# Mutating a nanobody against a PilZ protein

The target was the type IV pilus assembly protein PilZ from Terriglobales, possibly a single domain of it.

Target sequence: MNMDDRRKFERIALPDSTKVFAHDKQGERLGRVRVIGRGGLLIETRQAFDPGSHHELVLVDDTEGIKRPVPAVARYITPQGIGFEFETLEPDAAVEIGVIIGKYYSATAGH

Starting nanobody: QVQLVESGGGSVQAGGSLRLSCAASGSISSFDIVGWYRQAPGKQRELVAAISSRGFTYYADFVKGRFTISRDNAKNTVYLQMNSLKPEDTAVYYCKAINYVGGDYSDGNSYWGQGTQVTVSS

The predicted pose of the binder on its target:
């Protein structure tokens, strides 16, 4: 975590064994989620996304039974993948994202 | 058929504590996620904390360290223990539950409680 930015607790890095994915609306897997927070996520993907483009991602966590459309904007490209910023989240999506964060925060806190 | 009833709200001085309860009618094991939201006058409803049926918890940054969410399956109840309360915690607190039905992950029922008032005076 960057000690100069207390807001960094909004995003967590997911372990390599994590089974949290982003799909498109058609059900095609875009890639594994590597970083997630309340404001966005980073998807490991080889697909191209133009910065500023709007998408309806489907966030999937099979172990929790989560399959939730989330509107997002592609923001940046990194060697690890594509960073997305969530648009306005519905309450169901917000609690589901919170549970995913809590799940992997708790798992990493015990190590 | 399914109803959520919040209780435990009230008035308290800053620094005080309250414990909110969310009791569900019907089977408590039918809820996959339960969350607490709050809404202050003139503000949008915001997520405070959440807990999954598997026990994973989440806290918004503004309440981390002061509030604890927990689940008691024997009492069919989810709790929010609120300590070190501040005037800015004044709001109506709502519980919300999600139940995933069948094998379709996103095809679930969600329910809101009616809310309980929390007032923190300075």
């Amino acid at each position: 975590m960057n000690m100069d930015d207390r807001r960094k607790f909004e995003r967590i890095a997911l372990p390599d064994s994590t089974k949290v994915f982003a799909h498109d609306k058609q059900g095609e897997r875009l890639g594994r989620v590597r970083v997630i927070g309340r404001g966005g996520l980073l998807i490991e993907t080889r697909q191209a996304f133009d910065p500023g483009s709007h998408h309806e991602l489907v966030l999937v966590d099979d172990t929790e039974g989560i399959k939730r459309p989330v509107p997002a904007v592609a923001r940046y490209i990194t060697p690890q993948g594509i960073g997305f910023e969530f648009e306005t989240l519905e309450p169901d999506a917000a609690v589901e994202i919170g549970v995913i964060i809590g799940k992997y925060y708790s798992a990493t806190a015990g190590h | 058929q399914v109803q959520l009833v919040e209780s435990g709200g009230g008035s308290v001085q800053a620094g005080g504590s309250l414990r909110l309860s969310c009791a569900a009618s019907g089977s408590i094991s039918s809820f996959d996620i339960v969350g607490w939201y709050r809404q202050a006058p003139g503000k949008q409803r915001e997520l405070v904390a959440a807990i999954s049926s598997r026990g994973f918890t989440y806290y918004a940054d503004f309440v981390k360290g002061r509030f604890t969410i927990s689940r008691d399956n024997a009492k069919n109840t989810v709790y929010l223990q609120m300590n070190s309360l501040k005037p800015e915690d004044t709001a109506v607190y709502y519980c919300k539950a999600i139940n995933y039905v069948g094998g379709d992950y996103s095809d679930g029922n969600s329910y809101w409680g009616q809310g309980t008032q929390v007032t923190v005076s300075s």

All structures and binding effects here were computed, not observed. Numbering is sequential along each chain, with no antibody scheme.

The starting nanobody sat against a target helix. Its I33, Y37, L47, S52, I98 and W112 covered a patch formed by the target's P91, V95 and V99, while its K96, Y100 and S110 made polar contacts with the target's D92 and E96. CDR2 reached toward the target loops bearing R38 and E64, and CDR3 lay along a neighbouring strand.

Each candidate was made from the reference, the best design so far, and replaced it only if predicted to bind better. All mutations were in the binder.

## Y to V at position 58, S to D at position 106

In CDR2, Y58 hydrogen-bonded to the target's R38 and lay against R38, G98 and I101. In CDR3, S106 grazed the target's K67. The pair's predicted effect was unfavorable for binding. No reliable pose emerged. Valine's short reach may have mattered, but the mutations were not separated.

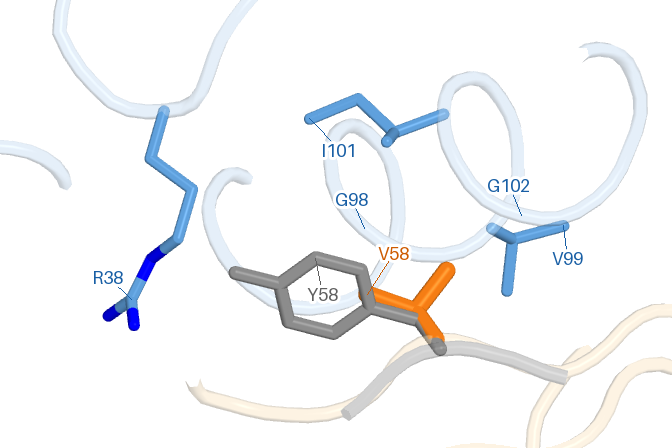
Y to V at position 58 on the reference pose near target R38, G98 and I101, with the old side chain gray, the new orange and target residues blue. Each close-up shows one of several predicted models, with close polar atoms joined by dashes; the text follows the consensus of the predictions, so the two can differ.

## Y to L at position 58

This mutation replaced only the tyrosine covering the target's R38, G98 and I101. With leucine, predicted binding came out far weaker than for the reference. The binder could not be placed confidently, suggesting that hydrophobicity alone was insufficient.

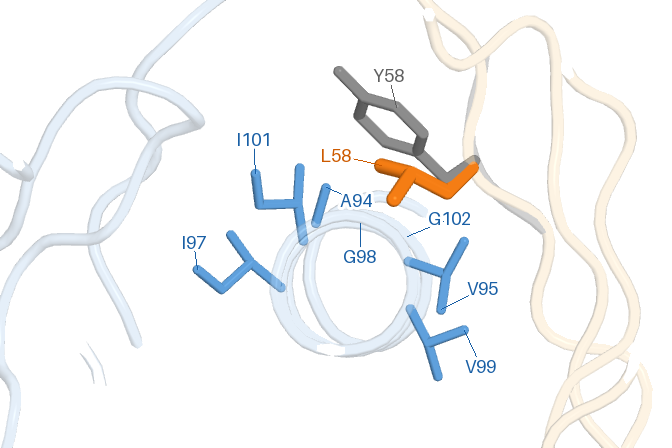
Y to L at position 58, overlaid near target G98 and I101.

## Y to M at position 58

The same ring, lying over the target's G98, gave way to a long, flexible side chain. Methionine presumably made the binder far inferior to the reference. Its pose was uncertain. Glycine leaves a helix surface open, and a flat ring probably covered that spot better than a chain.

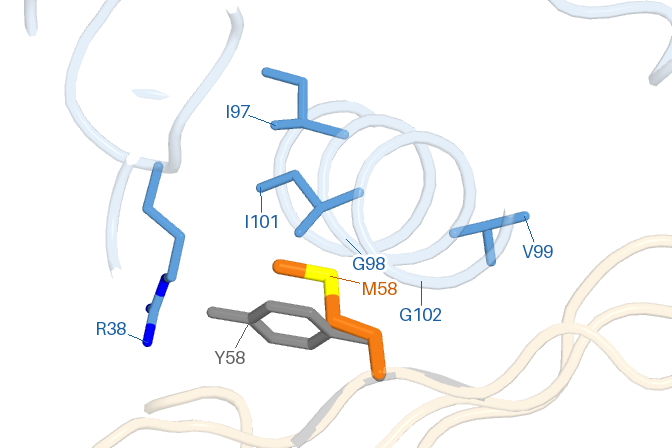
Y to M at position 58, overlaid near target R38, G98 and I101.

## I to A at position 33, T to R at position 57

I33 in CDR1 rested on the target's V95, E96 and V99, while T57 in CDR2 only brushed target G102. The computed effect was strongly unfavorable, and no dependable pose resulted. Alanine may have left a cavity, or the bulky arginine may have fitted poorly.

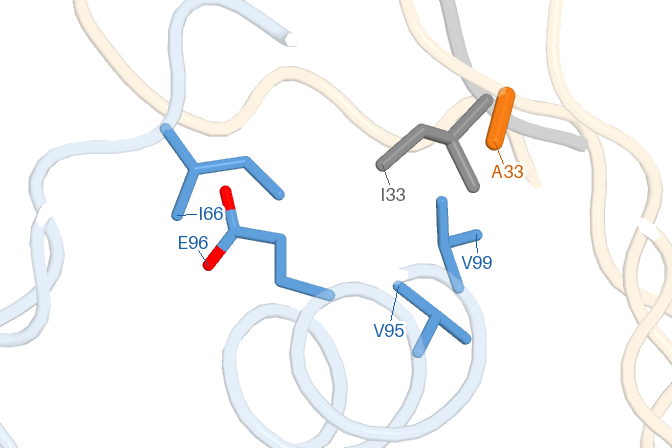
I to A at position 33, overlaid near target V95, E96 and V99.

## Y to R at position 58, S to G at position 106

Y58 bonded to the target's R38, and binder S106 lay at the edge of target K67. With both mutations, modelled binding came out much weaker, without a settled pose. Arginine would bring a positive charge beside R38, although the glycine's share was unknown.

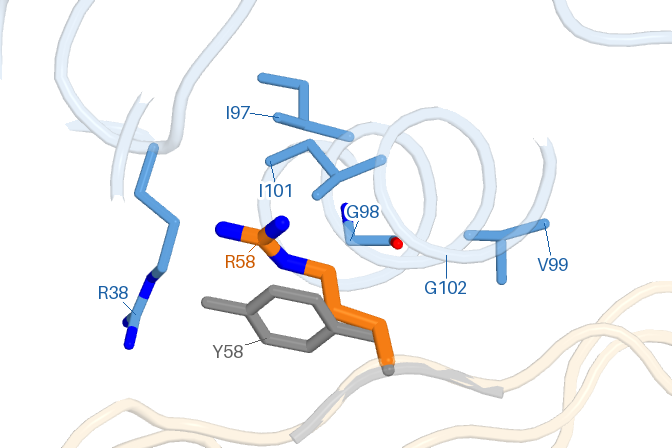
Y to R at position 58, overlaid near target R38 and G98.

## R to Y at position 54, I to V at position 98

R54 in CDR2 formed a salt bridge with the target's E64. I98 in CDR3 pressed against the target's D92, V95 and E96. Together, the mutations presumably left the binder far inferior. No convincing pose was found, and either the lost charge or the shortened side chain could have contributed.

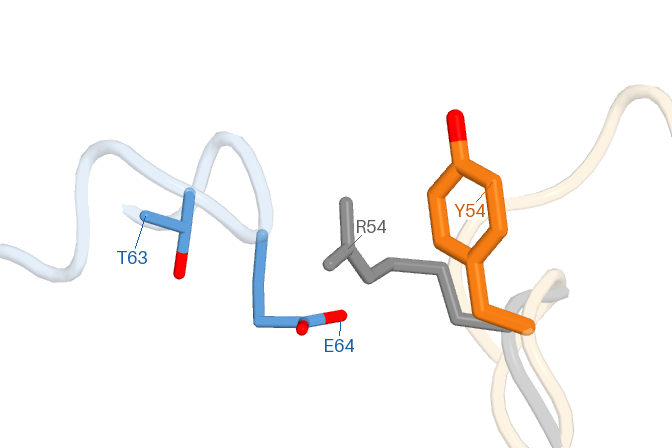
R to Y at position 54, overlaid near target T63 and E64.

## Y to Q at position 58

Y58 offered the target's R38 both a hydrogen bond and a packing surface. Glutamine's predicted effect was strongly unfavorable, leaving the pose unresolved. An amide can form hydrogen bonds, but that apparently could not make up for the ring.

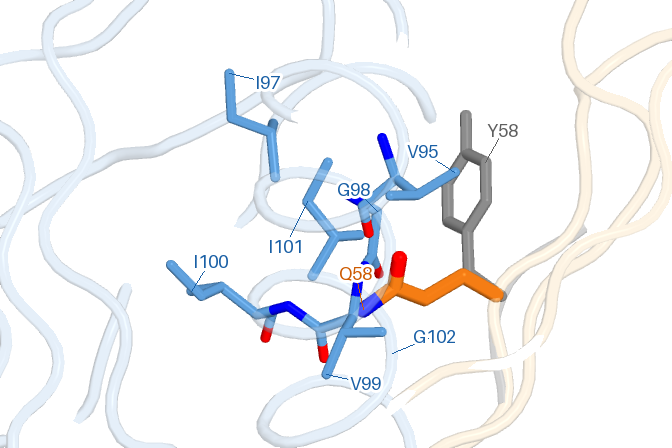
Y to Q at position 58, overlaid near target G98 and I101.

## R to L at position 54, S to G at position 110

R54 paired with the target's E64, and S110 in CDR3 hydrogen-bonded to target D92. With this pair, computed binding came out far weaker, with no trustworthy placement. Both mutations removed partners for target acids, so this candidate alone could not say which mattered.

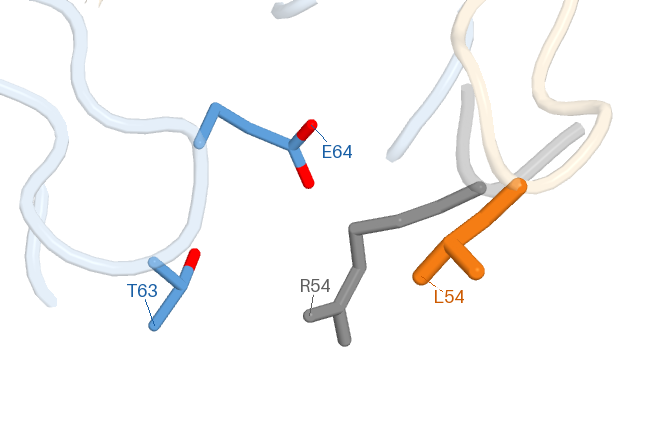
R to L at position 54, overlaid near target T63 and E64.

## F to Y at position 56

F56 in CDR2 leaned on the target's E64 and K103. Tyrosine presumably made the binder superior, and this candidate became the reference. Y56 kept the K103 contact and showed no new bond, so the contacts did not explain the gain. A hydroxyl may simply suit these charged surroundings.

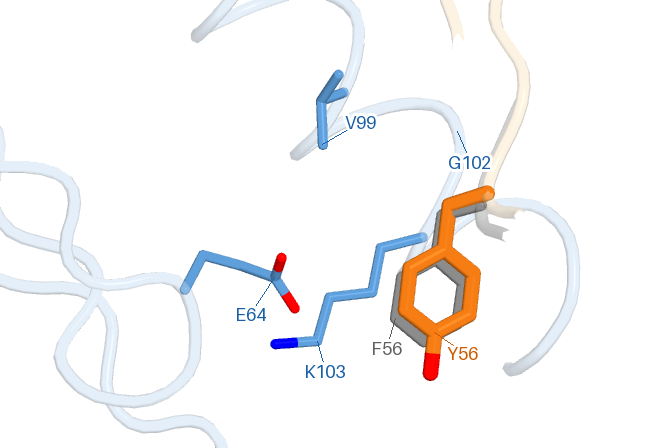
F to Y at position 56, near target E64 and K103.

## S to G at position 110

S110's hydrogen bond to the target's D92 was now removed alone. The predicted effect was strongly unfavorable, and no firm pose remained. The hydroxyl probably helped anchor CDR3, though glycine could also have loosened the backbone. This mutation may have sufficed to explain its earlier pair's result.

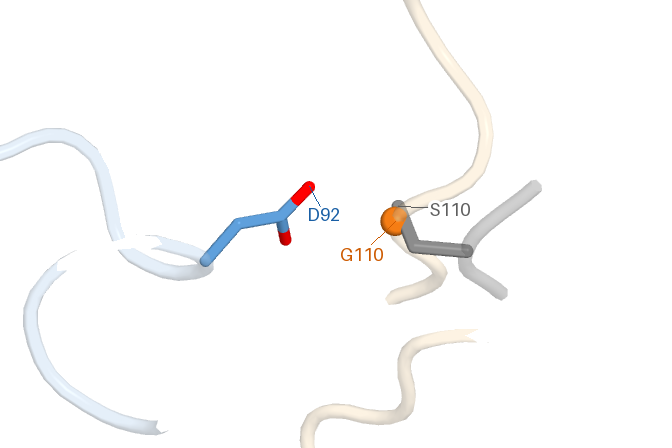
S to G at position 110, near target D92.

## Y to W at position 58

Y58 still covered the target's R38, G98 and I101 and hydrogen-bonded to R38. With tryptophan, predicted binding came out stronger, giving a new reference that also retained Y56. W58 lay against the same residues without the hydrogen bond. A broad aromatic face therefore seemed to matter more than the hydroxyl.

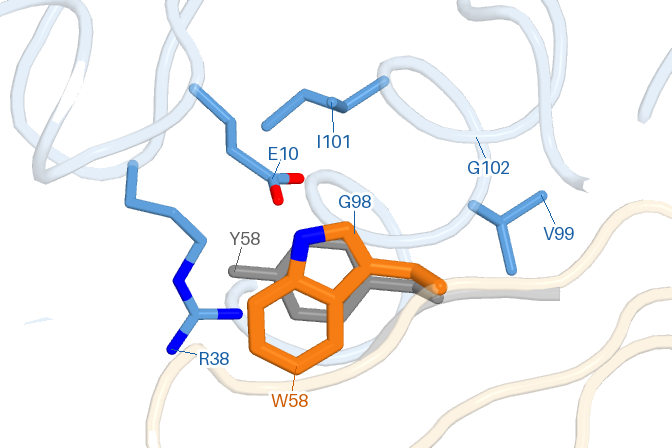
Y to W at position 58, near target R38, G98 and I101.

## R to L at position 54

In this reference, R54 only skimmed the target's T63 and E64. Leucine presumably put the binder on par with the reference, and was not kept. L54 grazed E64, while binder I33 lost contact with target E96, and binder Y56 with E64. The arginine's salt bridge, absent from this reference's model, appeared dispensable here.

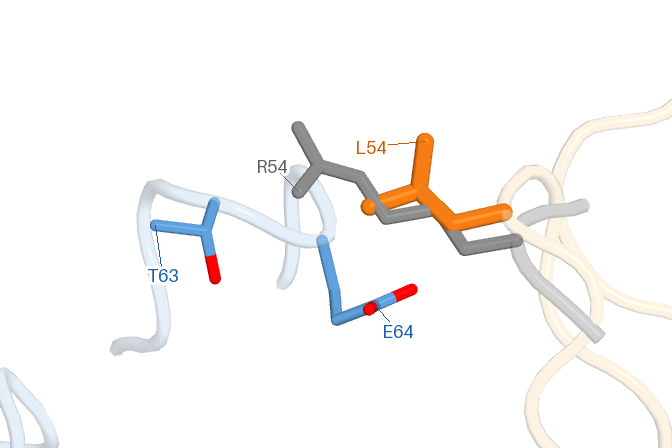
R to L at position 54, near target T63 and E64.

## W to N at position 58

W58 spanned the target's R38, G98 and I101. Asparagine's computed effect was strongly unfavorable, and the binder had no clear placement. Like the other nonaromatic residues tried here, it probably could not cover this flat stretch of helix.

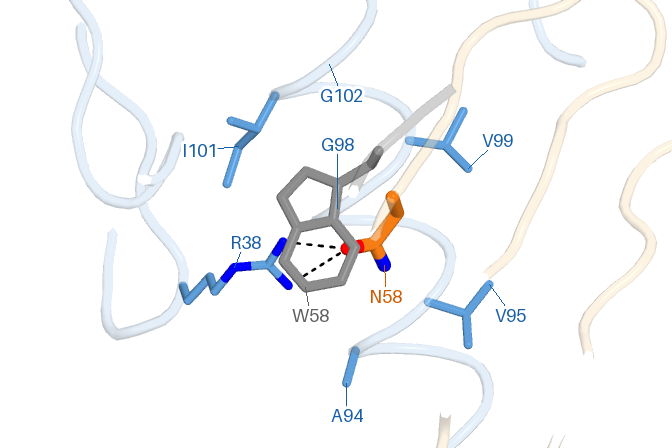
W to N at position 58, near target R38, G98 and I101.

## A to V at position 50, S to G at position 106

A50 in CDR2 only just reached the target's V95 and V99, and binder S106 brushed target K67. With both mutations, modelled binding came out stronger, and both entered the reference. V50 packed against V95, G106 made no lasting contact, and binder I33 lost a contact with target I66. Better filling beside V95 was a plausible reason, but neither mutation was tested alone.

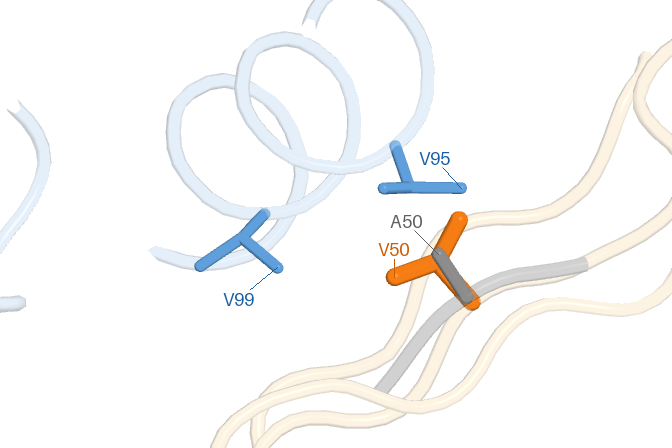
A to V at position 50, near target V95 and V99.

## R to A at position 54, G to S at position 103

In the new reference, R54 again formed a salt bridge with target E64, while binder G103 in CDR3 had no stable target contact. The pair presumably made the binder inferior. Neither new residue engaged the target. Since leucine had been tolerated at 54, lost bulk or a less flexible CDR3 could explain this as well as lost charge.

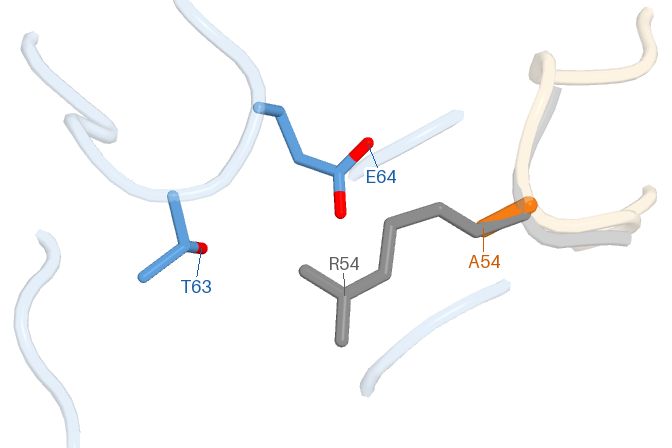
R to A at position 54, near target T63 and E64.

## G to K at position 106

Binder G106 made no consistent contact with the target. Lysine's predicted effect was neutral, so glycine stayed. K106 merely grazed the target's K67, suggesting a peripheral position with room for a long side chain.

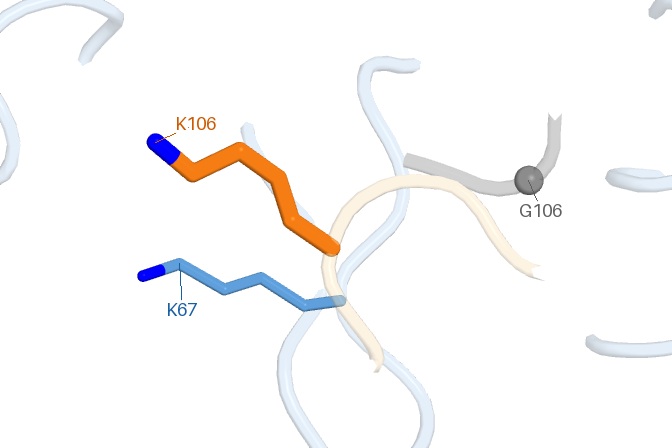
G to K at position 106, with the old binder overlaid on the new pose near target K67.

## Y to L at position 56, G to N at position 106

Y56 rested on the target's E64 and K103, while binder G106 remained free. With these mutations, predicted binding came out far weaker. The pose shifted, and L56 retained only K103. N106 formed a backbone hydrogen bond with target K67, hydrogen-bonded to R68 and touched P69. These new contacts apparently did not offset the lost ring or the shift, though neither mutation could be singled out.

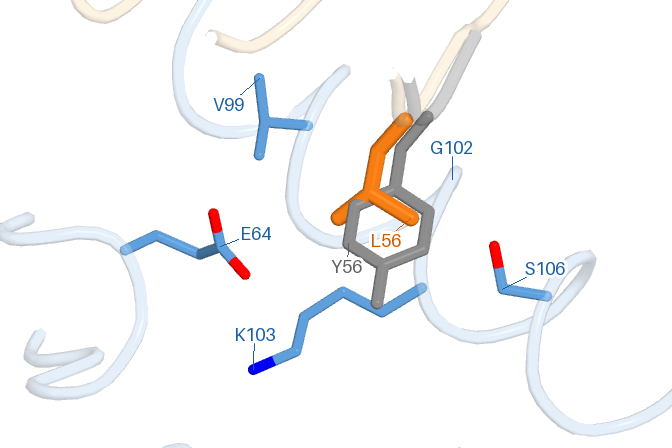
Y to L at position 56, near target E64 and K103.

## Y to F at position 100

Y100 in CDR3 lay against the target's G65 and hydrogen-bonded to target E96. Phenylalanine presumably made the binder inferior. F100 touched G65, I66 and E96 but could not form that bond. Extra packing was probably poor compensation for leaving the carboxylate without its hydroxyl partner.

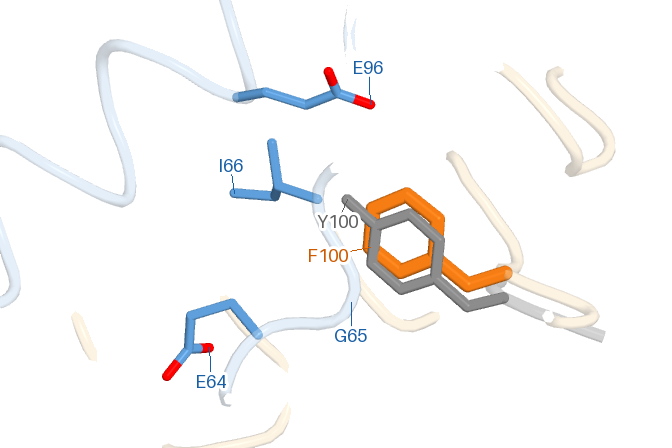
Y to F at position 100, near target G65, I66 and E96.

## I to A at position 33, D to E at position 104

I33 sat on the target's V95, E96 and V99, while D104 in CDR3 had no persistent target contact. The computed effect was strongly unfavorable, with no credible pose. Both candidates carrying A33 fared this way, pointing toward lost helix packing, although that mutation was never isolated.

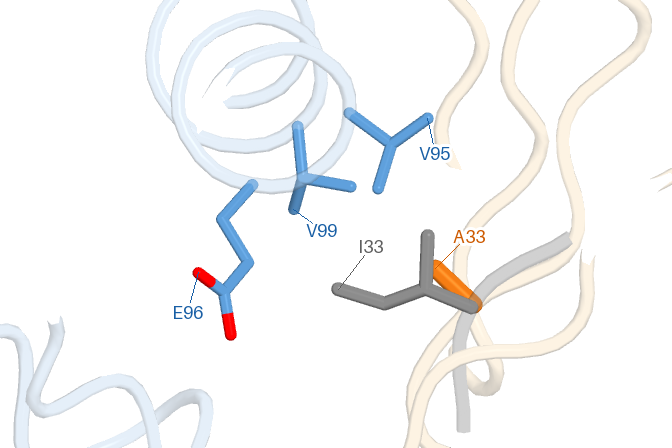
I to A at position 33, overlaid near target V95, E96 and V99.

## The final design

The best design carried A to V at position 50, F to Y at position 56, Y to W at position 58 and S to G at position 106. It was predicted to bind far better than the start, with moderate confidence in the modelled interface.

Final nanobody: QVQLVESGGGSVQAGGSLRLSCAASGSISSFDIVGWYRQAPGKQRELVAVISSRGYTWYADFVKGRFTISRDNAKNTVYLQMNSLKPEDTAVYYCKAINYVGGDYGDGNSYWGQGTQVTVSS

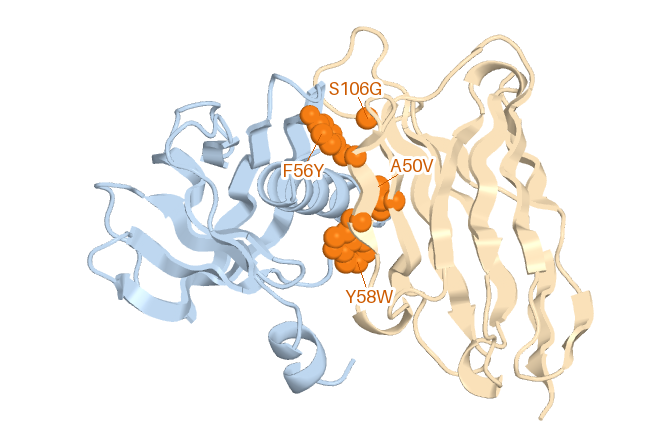
The final complex, with the target pale blue, the binder pale orange and the changed side chains as orange spheres.

## What this target wants

The predictions favored close hydrophobic cover of the target's helix. Binder I33, V50 and I98 surrounded target V95, supported by framework Y37 and L47, while binder W112 covered target P91. The clearest preference was for a large aromatic at binder position 58, ideally tryptophan, over the target's R38, G98 and I101. At binder position 56, tyrosine was preferred beside target E64 and K103.

They also favored polar partners for the helix's acids: binder S110 for target D92, and binder Y100 for target E96. Binder K96 formed a salt bridge with D92 but was never varied. Binder position 54 accepted arginine or leucine, and position 106 glycine or lysine.

The predictions argued against nonaromatic residues at binder position 58 and against removing the hydroxyls at 100 and 110. More tentatively, they discouraged shrinking I33 or giving up the ring at 56. Added contacts did not raise predicted binding when they came with a lost hydrogen bond or a shifted pose.